Researcher: The surface this nanobody covers is a patch of strands and loops on uS8, a protein of the small ribosomal subunit, from Bacteria candidate phyla. Both chains are numbered sequentially, without antibody numbering.

Target: MMTNDIIGDMIARIRNSLRREVFYLELPSSNILEDIASILLKEGYLEKFETKGKHPKKILALHLKKDAIKGLERISKPSRRIYANLKNMPRVREGLGTAILSTSKGVLSDRMAKKEGVGGEVLFYLW

Starting binder: QVQLQESGGGLVQAGGSLRLSCAASGRTDGILRVGWFRQAPGKEREFVAAIVWSDGSTNYADSVKGRFTISRDNAKNTVYLQMNSLKPEDTAVYYCAADVIDENNQLKLYWGQGTQVTVSS

This is the structural model for those sequences.
Amino acid sequence: MMTNDIIGDMIARIRNSLRREVFYLELPSSNILEDIASILLKEGYLEKFETKGKHPKKILALHLKKDAIKGLERISKPSRRIYANLKNMPRVREGLGTAILSTSKGVLSDRMAKKEGVGGEVLFYLW
Amino acid sequence: QVQLQESGGGLVQAGGSLRLSCAASGRTDGILRVGWFRQAPGKEREFVAAIVWSDGSTNYADSVKGRFTISRDNAKNTVYLQMNSLKPEDTAVYYCAADVIDENNQLKLYWGQGTQVTVSS
């Protein structure tokens, strides 16, 4: 049974894997999680990702880069949605990290959202 | 609205130390992270160090690891940057910045006005 917060679940699993120094994990796939994985790869946080099987039992496999992700923090939660507009978009910088957003143009990093001229719901930070 | 005020900058000889402070005031209950950035003349602003408000975890630029320490006063909305073993290359205006969720569930980035650090050889 899937949780109410599949993004939060993914974040917790990544955090646990990094703490154990295990750089591979699998979780149930969904469109939003695949979109997030694509952005993490593009921003240099993953070695690769792949999907296994077919809906409704599709699996998302993440290959983490050693030392690329230092931490993750869930920002928007089902009980409280958090937004950023273009003027207040965090810049991509070491230490302040990367924000992952759900936007009208899809799932984007803060860097990509600024380039595309959109704001959106801030899903989580990673650094 | 959050206001950030840096202090503690100045002139120091190479090898010396300085401690910068960033005091946050106003609507501080939504602070997520506080960080330090620096900008030397003619260069882009660069990251120095950051601290996550919720768990106190820290991150540093490679150029300052082992020399600088970011910390937070548990009783105050104040963040410190202890800078040891200073080099002329550390000369810059140092800015404090904070990511804050406001009362309208909007994420905003606030900057201080900066404090000058000059390291003489």

Modeller: The structures and effects I describe are predictions and may not reflect real binding. Each design is compared with the parent, the best so far. Mutated residues belong to the binder, and the partners they touch belong to the target.

Researcher: Leu107 in CDR3 forms a backbone hydrogen bond with Tyr83 and rests against Pro90, Val122 and Tyr125. How does L107F change binding?

Modeller: It sharply erodes predicted binding. No reliable pose emerges, perhaps because the ring is too bulky for leucine's niche.

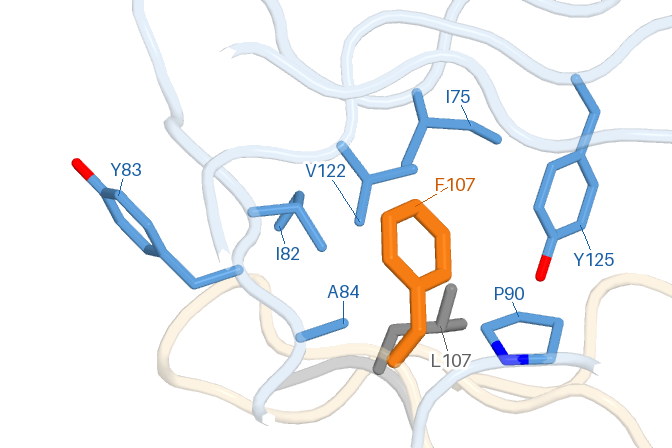
L107F near Tyr83, Pro90, Val122 and Tyr125, overlaid on the parent's pose, with the old side chain gray, the new one orange and target residues blue. Each close-up shows one of several predicted models, with close polar atoms joined by dashes; some don't hold up in repeat predictions, and the text doesn't count them.

Researcher: Ile101, also in CDR3, leans on Ile82. Does I101M compromise binding?

Modeller: Yes, severely, in the prediction. The binder finds no convincing placement. Flexible methionine may be a poor substitute for isoleucine's compact, branched shape.

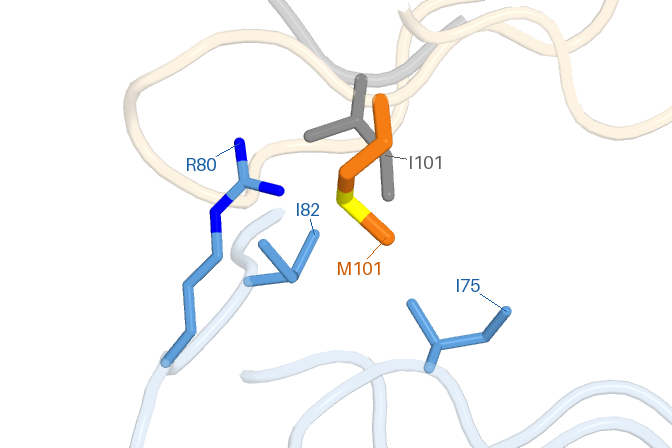
I101M near Ile75, Arg80 and Ile82, overlaid on the parent's pose.

Researcher: CDR3's Lys108 lies against Asn88. Would K108G help or hurt?

Modeller: Neither, really, as modelled. Glycine only grazes Asn88, so the lysine's contact seems dispensable. The parent stays.

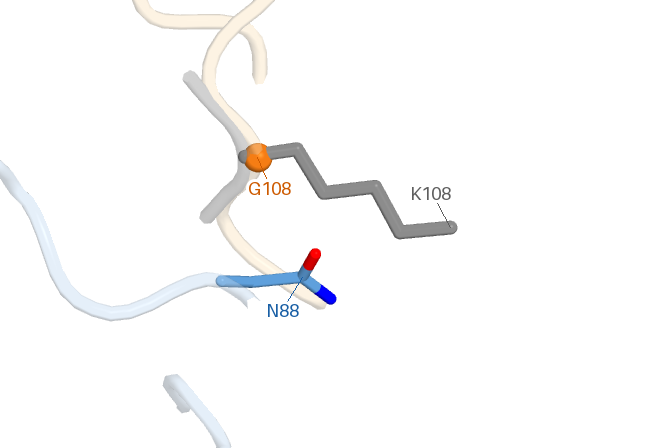
K108G beside Asn88.

Researcher: In the same loop, Gln106 brushes Tyr83, Ala84 and Asn85, and Leu109 brushes Asn88. Is Q106H/L109F likely to hurt?

Modeller: No, the predicted interaction stays about the same. His106 settles against Tyr83 and Phe109 against Leu96, without a net benefit, so neither is retained.

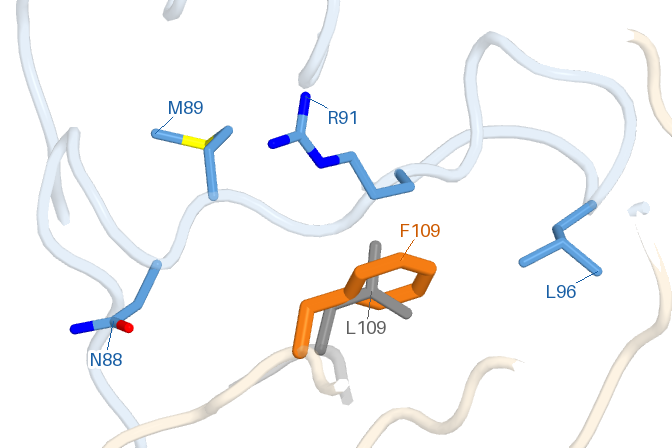
L109F with Asn88, Met89, Arg91 and Leu96.

Researcher: Ser57 in CDR2 hardly reaches Trp127. Would you keep S57Y or drop it?

Modeller: Keep it; predicted binding improves, making this the parent. Tyrosine lies against Lys70 and Trp127, and its broad ring probably covers surface that serine leaves bare. The binder's Asp55 also meets Trp127. At the target's Tyr125, the binder's Arg33 gains a hydrogen bond while Asp99 and Leu107 lose their contacts.

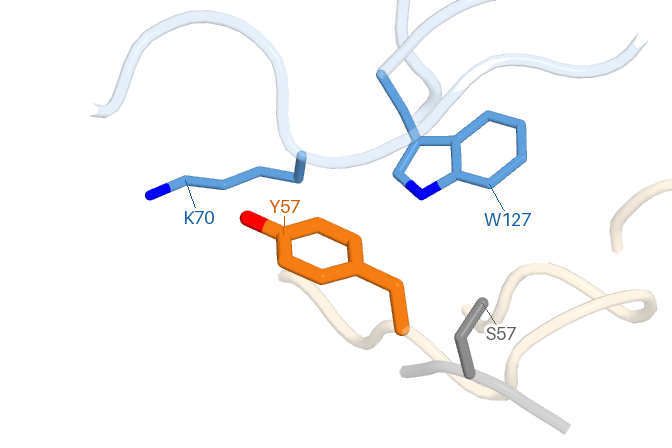
S57Y with Lys70 and Trp127.

Researcher: With Ile101 on Ile82 and Lys108 on Asn88, what does I101T/K108T do?

Modeller: It greatly weakens predicted binding and leaves the pose uncertain. Since position 108 tolerates glycine, I suspect the loss of hydrophobic bulk at 101, but the pair doesn't isolate that.

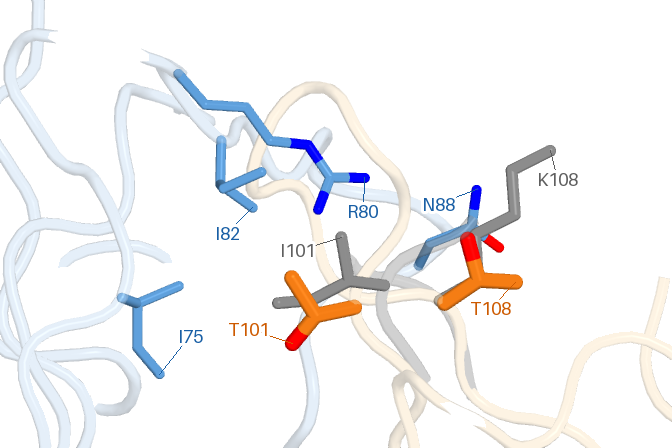
I101T/K108T near Ile75, Arg80, Ile82 and Asn88, overlaid on the parent's pose.

Researcher: In this parent, Leu107 bonds to the Tyr83 backbone and touches Pro90 and Val122. Does L107F compromise binding here?

Modeller: Yes, the predicted loss is again large, with no dependable pose. The ring apparently fits no better in this background.

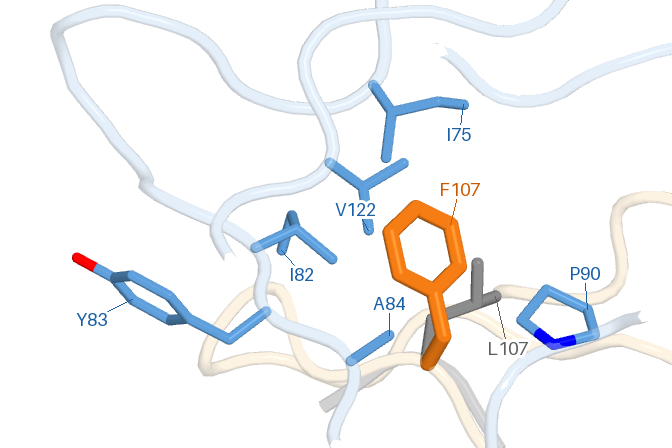
L107F near Tyr83, Pro90 and Val122, overlaid on the parent's pose.

Researcher: Val52 in CDR2 sits against Trp127. Would V52I help or hurt?

Modeller: Neither, by the prediction, so valine stays. Isoleucine keeps that contact. The binder's Leu32, Asp99 and Leu107 gain contacts with the target's Tyr125, yet these bring no clear advantage.

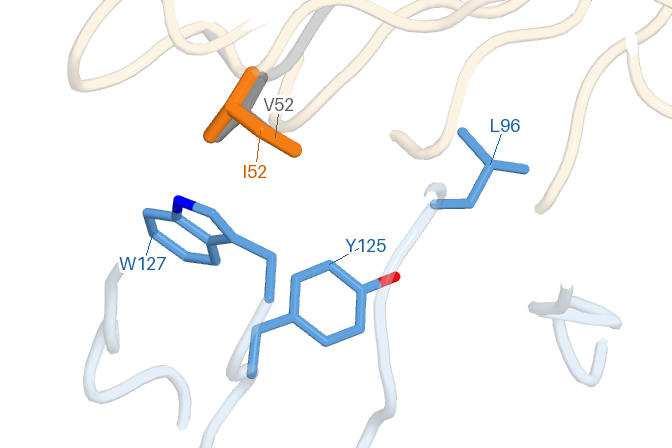
V52I with Leu96, Tyr125 and Trp127.

Researcher: Tyr57 covers Lys70 and Trp127. Is Y57T likely to hurt?

Modeller: Yes, it is expected to hurt, so tyrosine remains. Threonine scarcely reaches Trp127, and the binder's Asp55, Arg33, Asp99 and Leu107 largely revert to their earlier contacts. Serine and threonine both seem too short here.

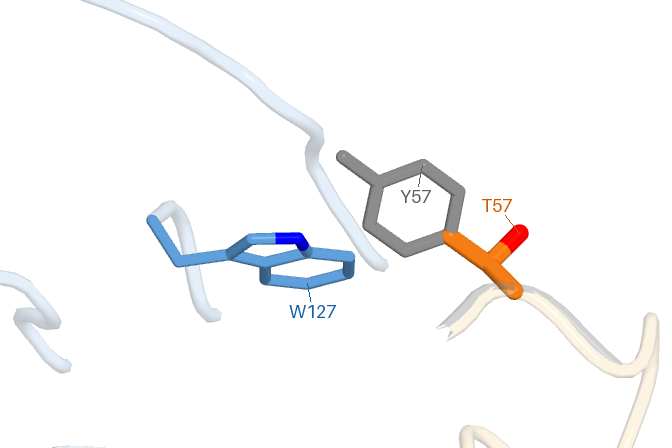
Y57T beside Trp127, with the parent overlaid on the new pose.

Researcher: Arg33 in CDR1 touches Leu96 and Tyr125, hydrogen bonding to the former's backbone and to the latter. Ile51 in CDR2 has no steady partner. Keep or drop R33A/I51V?

Modeller: Keep it as the parent; modelled binding improves. Ala33 just brushes Leu96, Val51 has no steady partner either, and the binder's Leu32 gains contact with Tyr125. Removing a long, charged side chain may let this hydrophobic patch sit more comfortably, though neither mutation can be credited alone.

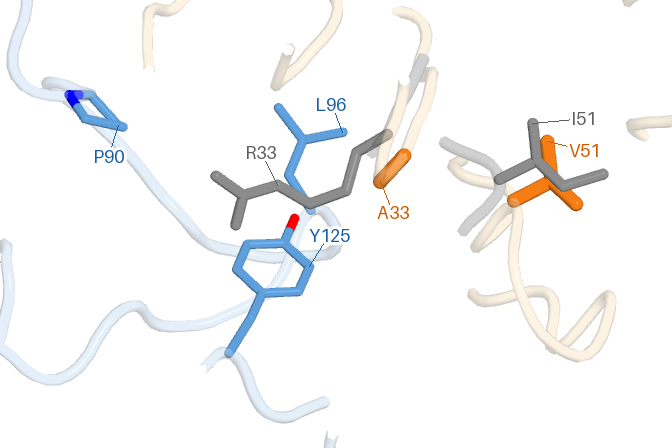
R33A/I51V with Pro90, Leu96 and Tyr125.

Researcher: Trp53 in CDR2 makes no lasting target contact. How does W53G change binding?

Modeller: It boosts predicted binding and becomes the parent. Glycine only skims Trp127, and the binder's Ala50 loses contact with Leu96, so the contacts don't explain the gain. The loop may simply settle more freely.

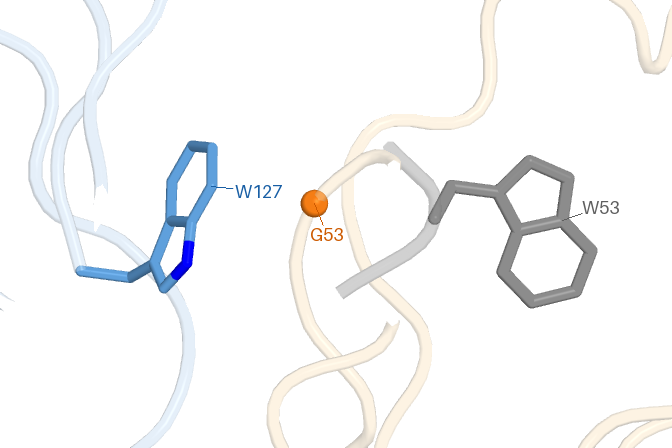
W53G beside Trp127.

Researcher: Tyr57 still touches Lys70 and Trp127, while Leu107 touches Val122 and bonds to the Tyr83 backbone. Does Y57H/L107G compromise binding?

Modeller: Yes, heavily, in the prediction, and no trustworthy pose remains. Glycine removes leucine's hydrophobic side chain and may loosen the backbone pairing, but histidine could share the blame.

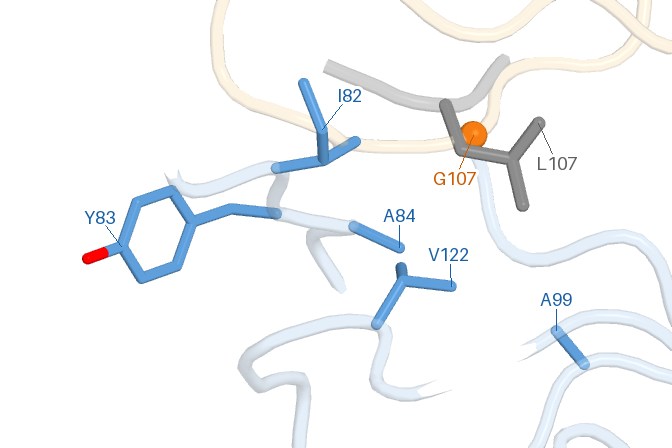
L107G near Ile82, Tyr83 and Val122, overlaid on the parent's pose.

Researcher: Ala33 now rests on Tyr125, and CDR2's Ala50 grazes Gly95 and Leu96. Would A33I/A50T help or hurt?

Modeller: Hurt, and the predicted loss is large. Ile33 contacts Val92, Arg93, Leu96 and Tyr125, and Thr50 meets Leu96. Among other shifts, the binder's Phe37 comes off Leu96 and its Ile101 off Ile75. Together, the larger side chains may wedge the surfaces out of register.

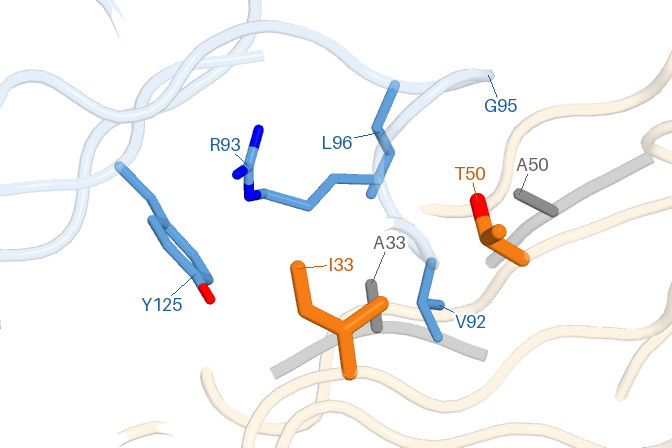
A33I/A50T with Val92, Arg93, Gly95, Leu96 and Tyr125.

Researcher: Asp55 in CDR2 lies against Trp127 and hydrogen bonds to it. Is D55N likely to hurt?

Modeller: No, predicted binding holds about level, and the parent stands. Asparagine preserves both interactions and adds a hydrogen bond to the Lys70 backbone, so the negative charge appears unnecessary.

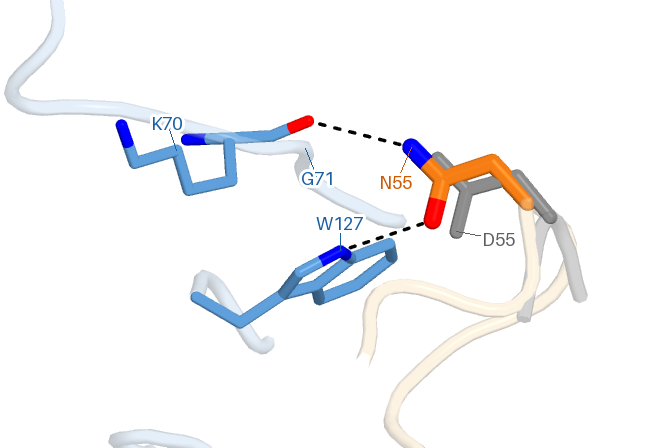
D55N with Lys70, Gly71 and Trp127.

Researcher: Gly35 in CDR1 is in faint contact with Leu96. Keep or drop G35P?

Modeller: Drop it; computed binding suffers badly. Proline presses on Leu96, but the binder's Phe37 loses that residue and its Asp55 loses Trp127. Proline may crowd the site or distort the binder's backbone.

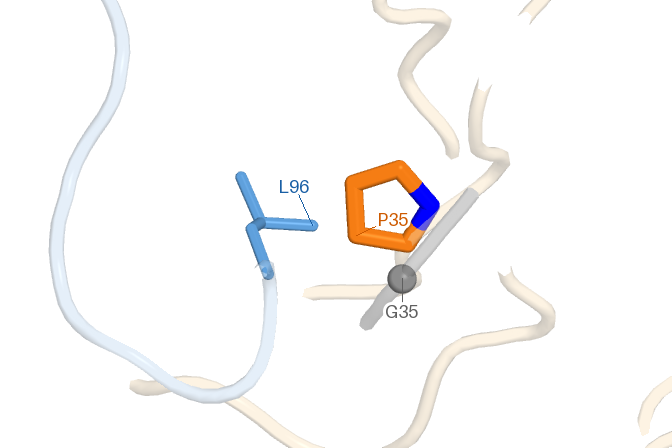
G35P beside Leu96.

Researcher: Val52 now touches both Leu96 and Trp127. What does V52I do in this setting?

Modeller: It leaves predicted binding much as it is, so valine stays. Isoleucine keeps both partners. The binder's Leu107 replaces its Leu109 against Pro90, and its Asp55 lets go of Trp127. There seems to be room for the extra carbon but no reward.

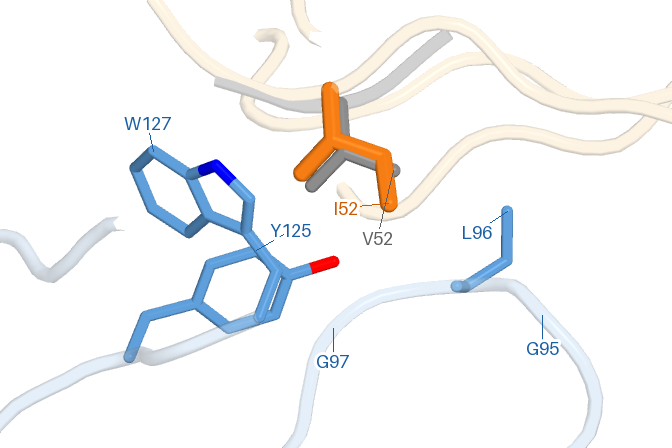
V52I with Gly95, Leu96, Gly97, Tyr125 and Trp127.

Researcher: Which design is best overall?

Modeller: The one carrying R33A/I51V/W53G/S57Y. It is predicted to bind far better than the start, with a confidently modelled interface.

Final binder: QVQLQESGGGLVQAGGSLRLSCAASGRTDGILAVGWFRQAPGKEREFVAAVVGSDGYTNYADSVKGRFTISRDNAKNTVYLQMNSLKPEDTAVYYCAADVIDENNQLKLYWGQGTQVTVSS

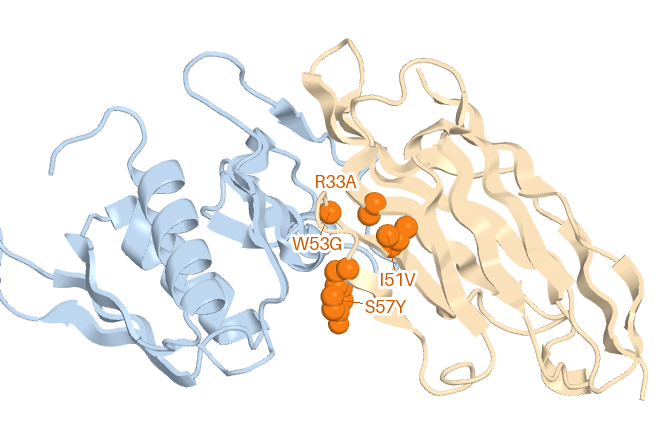
The final complex, with the target pale blue, the binder pale orange and side chains that differ from the start as orange spheres.

Researcher: What does this target want from a binder?

Modeller: The predictions favor a CDR3 with Ile101 against the target's Ile75 and Ile82, and Leu107 against its Val122. The binder's Asn105 and Leu107 pair with the target's Tyr83 backbone, and its Asp99 forms a salt bridge with Arg93 and a hydrogen bond with Tyr125.

In CDR2, they favor tyrosine at 57 across the target's Lys70 and Trp127, valine or isoleucine at 52, aspartate or asparagine at 55, and glycine at 53. Around the target's Gly95 and Leu96, the best design keeps binder positions 33, 35 and 50 small, while framework Phe37 and Phe47 cover that loop.

They argue against phenylalanine at 107, methionine at 101, serine or threonine at 57, proline at 35, and enlarging 33 and 50 together. Added contacts alone don't ensure better predicted binding here.